User: The target is dihydroneopterin aldolase from Asticcacaulis.

Target sequence: MLTGDYTAAVLETIEVHVRCGLHAFEYERPNRLWVSVWQYGRLKPGEFIDYDLMRNAVVAWESQDHVELLETLLDDVMATAFSNPLVLACRARILKPDIFPGTHGAGVEMARYRPGFAPKEFVA

Starting minibinder: GGTLTLSLRVSVPEGADGFVTYRAFVYIEGDRPTLEAVDFLIAAAERLLARARRAARDPRVRREARRAARELRRILRRLRRERRRLRRS

Model: All structures and binding outcomes here are computed predictions, untested by experiment.

User: With the starting binder as the template, what does F25->L/R47->K do?

Model: Predicted affinity decreases. On the binder's second strand, F25 lies against target R93, L95, G107 and V108. Leucine keeps the backbone hydrogen bond to G107, but its side chain reaches only R93. On the binder's first helix, K47 preserves the salt bridge to target E71. Either substitution could be responsible.

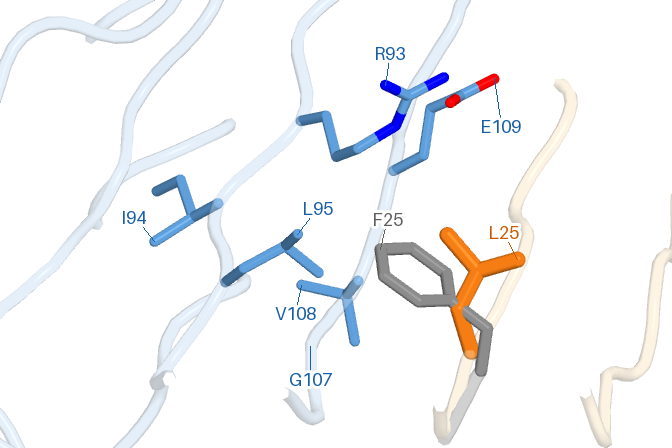
F25->L beside target R93, L95, G107 and V108, with the old side chain gray, the new one orange and target residues blue. Here and below, any dashes link polar atoms that lie close in one sampled model; the description keeps to bonds found in a majority of the models.

User: What about F19->W/F25->G?

Model: Predicted affinity decreases sharply, and the binder cannot be placed reliably. Tryptophan adds bulk where binder F19 meets target Y113 and F122, while glycine removes the ring at 25 and may loosen the strand.

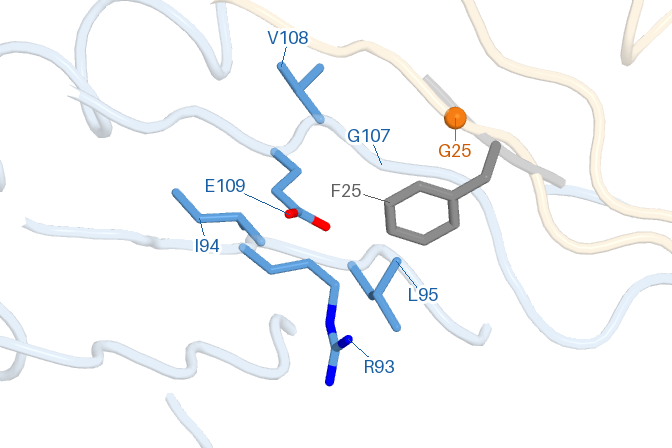
F25->G near target R93, L95, G107 and V108.

User: And Y27->V/E29->S/R47->F/R51->K?

Model: This design is predicted to weaken binding greatly. Further along the binder strand, V27 retains backbone bonds to target H104 and G105 but loses tyrosine's hydrogen bond to R93 and contact with L95. S29 trades packing along target G102 to H104 for a hydrogen bond to H104. The helix loses its salt bridges to target E71 and D75, plausibly part of the cost.

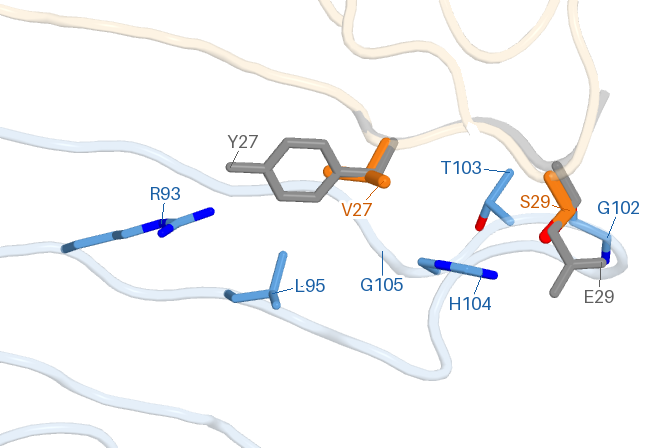
Y27->V/E29->S with target R93, L95 and G102 to G105.

User: How does F19->Y/Y22->D/Y27->L/E29->Y fare?

Model: There is a large decrease in predicted affinity. Binder Y22 rests against target M110, whereas the short, charged aspartate only grazes it, and binder V20 loses M110 too. Y29 gives up the backbone bond to target G102, and L27 the hydrogen bond to R93. Y19 keeps its neighbors. Uncovering the hydrophobic methionine and fraying the strand pairing may both contribute.

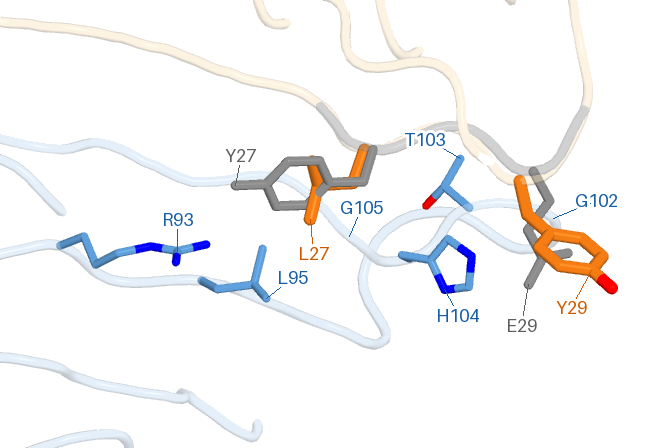
Y27->L/E29->Y with target R93, L95 and G102 to G105.

User: What happens with F25->Y/F40->Y?

Model: Predicted affinity decreases steeply. Binder F40 extends from the helix to target F100, A106 and G107. Tyrosine still meets F100 and A106 and hydrogen-bonds to the G107 backbone, but Y25 is left with only its own backbone bond to G107. The added hydroxyls may fit poorly around this largely nonpolar patch.

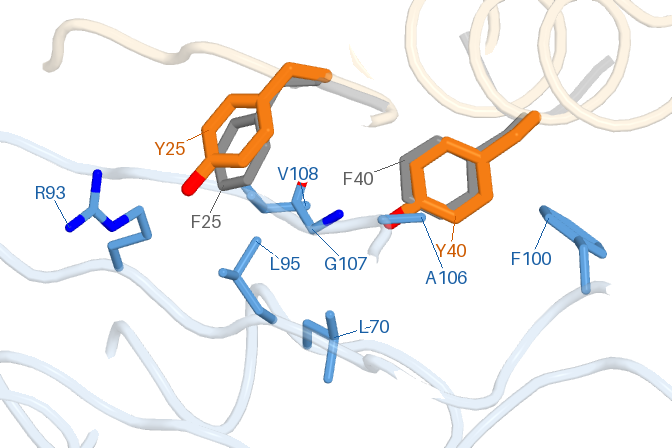
F25->Y/F40->Y among target R93, L95, F100, A106 and G107.

User: What is the effect of F19->R/V20->P/Y22->H/E36->D?

Model: The set is predicted to weaken binding considerably. Binder R19 leaves target Y113 and F122, and P20 keeps target R112 but loses M110. Proline also lacks a backbone NH and suits strands poorly. H22 still meets target M110, and helix residue D36 still meets F100, so suspicion falls mostly on 19 and 20.

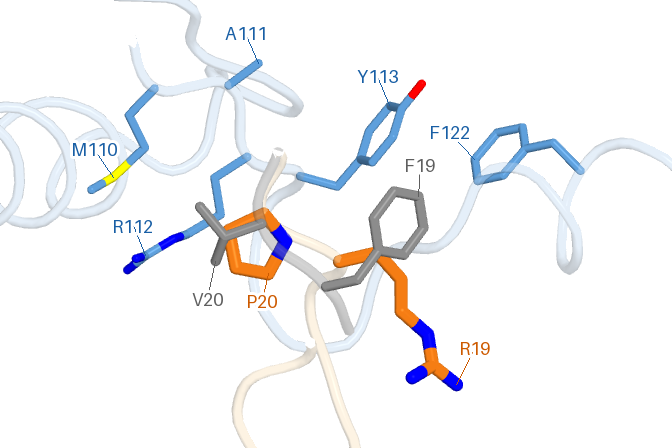
F19->R/V20->P near target M110, R112, Y113 and F122.

User: And E36->S/R51->E?

Model: Predicted affinity decreases. Serine stays in touch with target F100, but reversing the charge at binder position 51 removes the salt bridge to target D75. An acid facing another acid is the likelier problem.

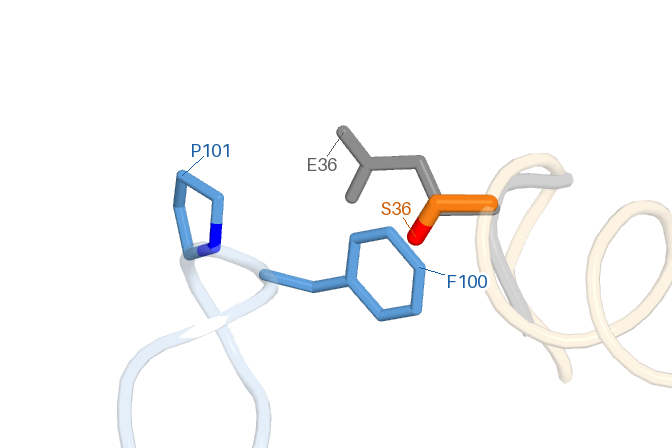
E36->S beside target F100 and P101.

User: What does F19->Y/I28->M/F40->L/R51->I give?

Model: It gives a major decrease in predicted affinity, with no dependable model of the complex. Binder I28 only skims the target in the template. Losing the F40 ring beside target F100 and the charge opposite D75 seems more serious, though the effects cannot be separated.

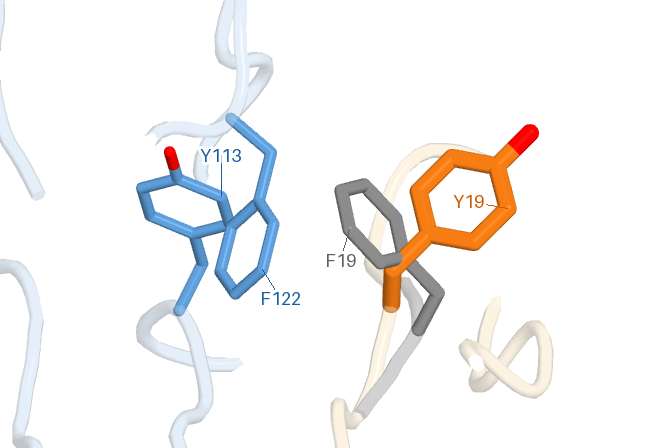
F19->Y by target Y113 and F122.

User: How about F19->Y/F25->I?

Model: Predicted affinity is essentially unchanged. Yet binder Y19 only brushes target A111 to Y113, and I25 keeps just the backbone bond to G107. The contacts do not explain this tolerance, although isoleucine's preference for strands may help. The ring at 25 appears replaceable in this setting, and the template stays.

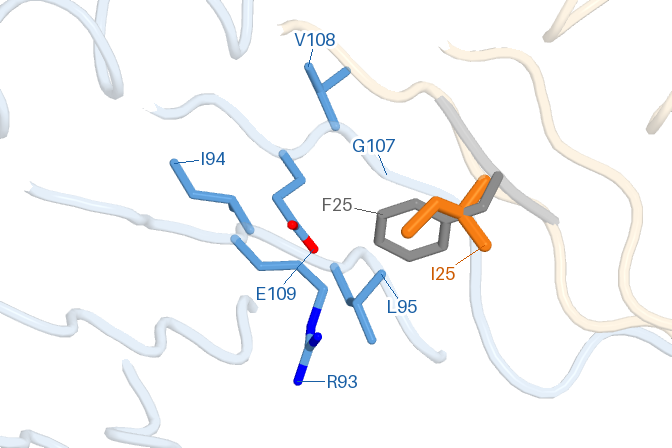
F25->I near target R93, L95, G107 and V108.

User: What comes of E29->L/A44->V?

Model: Predicted affinity increases, and this design becomes the template. Binder L29 holds the same backbone bond to target G102 and the same contacts along G102 to H104, without glutamate's charge. On the helix, V44 comes lightly against target E71 and V108, where alanine makes no lasting contact. Extra hydrophobic surface at either position could account for the gain.

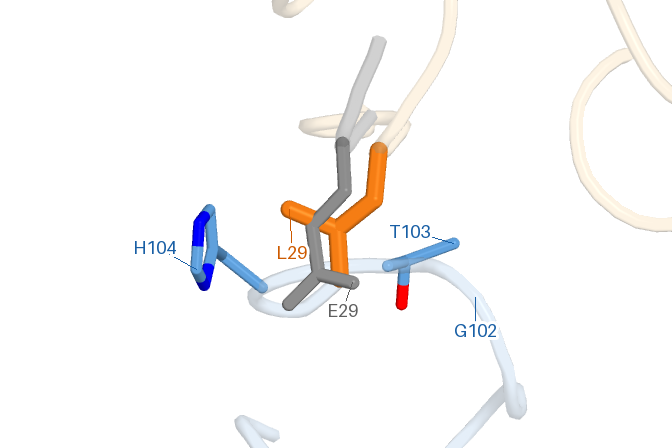
E29->L against target G102, T103 and H104.

User: And V20->E/F25->V/E36->K/R51->Q?

Model: These are predicted to weaken binding severely, leaving the binder's placement uncertain. They put a charge beside target M110, shrink the side chain near L95, reverse the charge beside F100 and remove the positive partner of D75. No single cause can be picked out.

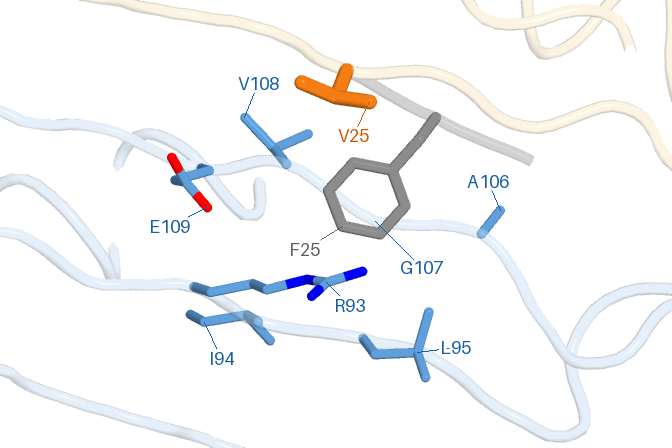
F25->V laid onto the template's pose, near target R93, L95, G107 and V108.

User: What does I28->L/E36->D do?

Model: Predicted affinity holds about level, so the template is retained. Binder L28, like isoleucine, makes only glancing contact around target G102 and T103. D36 reaches target F100 as glutamate does, suggesting that a shorter acid suffices.

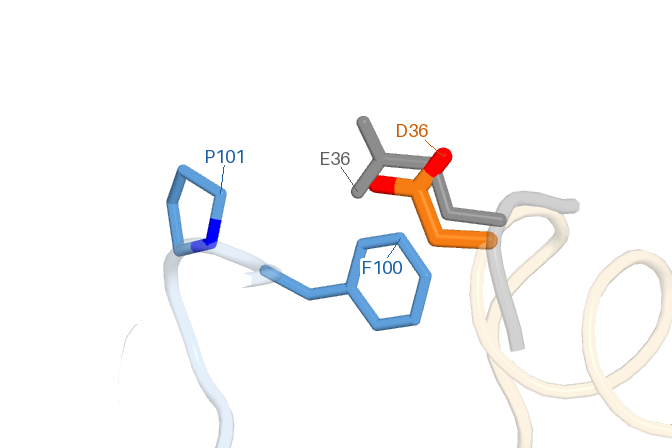
E36->D beside target F100 and P101.

User: What about L29->E/E36->R?

Model: The pair is predicted to weaken binding. Binder E29 keeps its backbone bond to target G102, but both it and binder V26 lose touch with T103. R36 meets target P101 as well as F100. The result fits a preference for leucine at 29, although arginine could also be at fault.

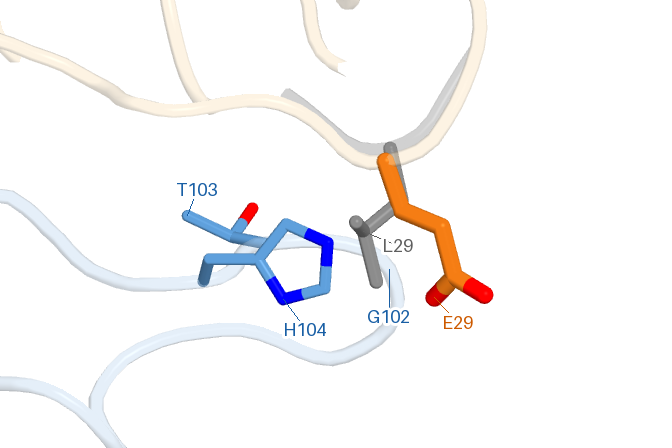
L29->E with target G102, T103 and H104.

User: How does V26->I/F40->I turn out?

Model: Predicted affinity decreases dramatically, and no trustworthy arrangement emerges. Binder V26 and F40 both lean against target A106. Enlarging the valine may crowd that spot, while isoleucine at 40 probably cannot match the flat ring's fit against target F100.

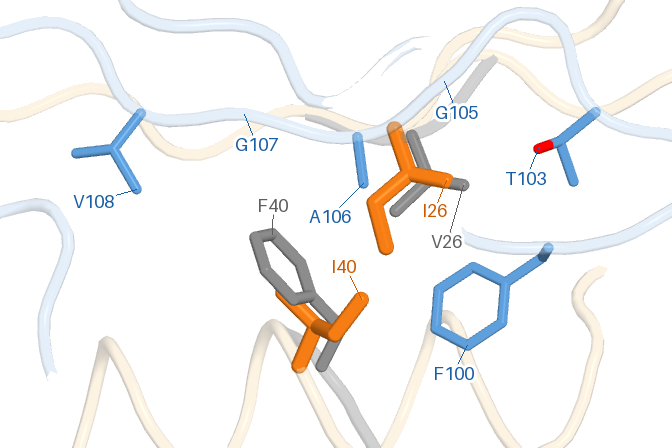
V26->I/F40->I around target F100, T103, A106 and G107.

User: And G15->A/Y27->I/E36->D/A43->G?

Model: Predicted affinity increases, making this the new template. Binder I27 keeps the backbone bonds to target H104 and G105 and stays against H104, but gives up R93 and L95. D36 still meets target F100, while loop position 15 and helix position 43 have no persistent target contact before or after. The contacts leave the gain unexplained, but suggest that tyrosine's hydrogen bond is dispensable.

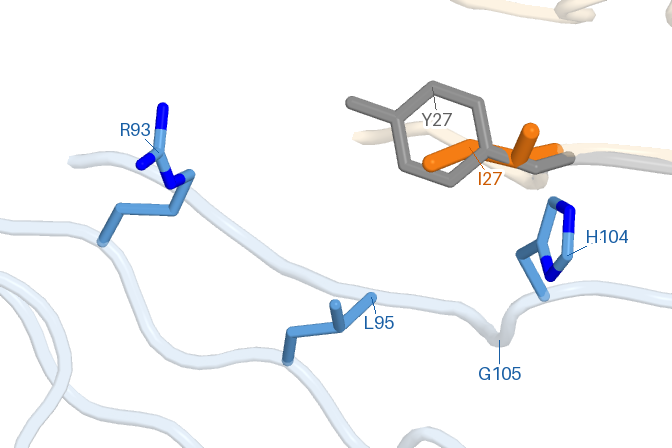
Y27->I with target R93, L95, H104 and G105.

User: What happens with A24->L/F40->L?

Model: This is predicted to weaken binding substantially. On the binder strand, L24 presses against target V108, which alanine only grazes. L40 leaves target F100, A106 and G107 for I99. The binder shifts, and its I27 loses both packing and backbone bonding with target H104. Added bulk at 24, the missing ring at 40, or both may pull the strand out of place.

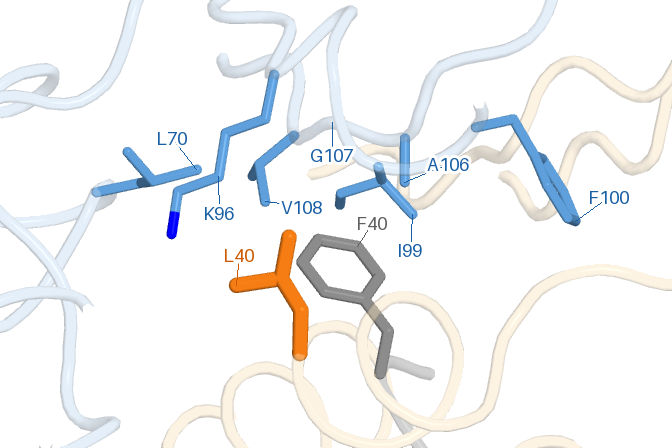
F40->L near target I99, F100, A106 and G107.

User: Which design is best overall?

Model: It is the template carrying G15->A/Y27->I/E29->L/E36->D/A43->G/A44->V. Its predicted affinity is far above that of the starting binder, and its interface is modelled with confidence.

Final sequence: GGTLTLSLRVSVPEAADGFVTYRAFVIILGDRPTLDAVDFLIGVAERLLARARRAARDPRVRREARRAARELRRILRRLRRERRRLRRS

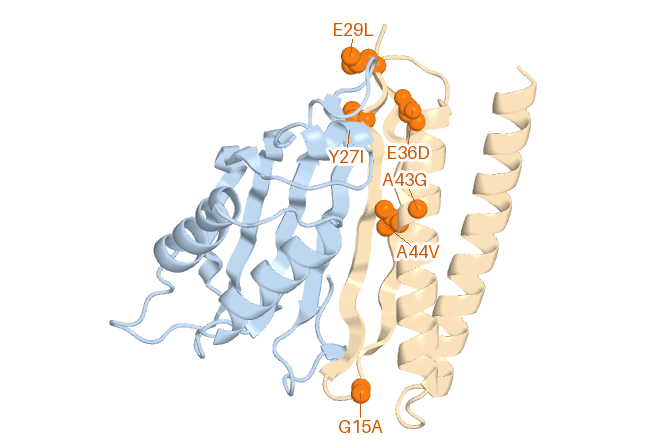
The final complex, with the target pale blue, the binder pale orange and side chains that differ from the start as orange spheres.

User: What does this target want from a binder?

Model: The predictions favor a strand that pairs along the target's backbone, with binder positions 21, 23, 25, 27 and 29 bonding to target A111, E109, G107, H104/G105 and G102. Hydrophobic side chains suit much of this strand: V20 and Y22 over target M110, V26 near A106, isoleucine at 27 and leucine at 29. At 25, phenylalanine covers the patch around target L95, though isoleucine is tolerated alongside F19->Y.

On the helix, they favor F40 against target F100, A106 and G107, an acid at 36, and arginines at 47 and 51 facing target E71 and D75. Binder E14 and R23 also form salt bridges with target R112 and E109, but their importance is untested.

Every design that replaces binder F40 or R51 has lower predicted affinity. The predictions also argue against proline or glycine in the paired strand, acids beside target M110, and extra bulk at binder positions 24 and 26. Because the substitutions always come in groups, each of these preferences remains an inference.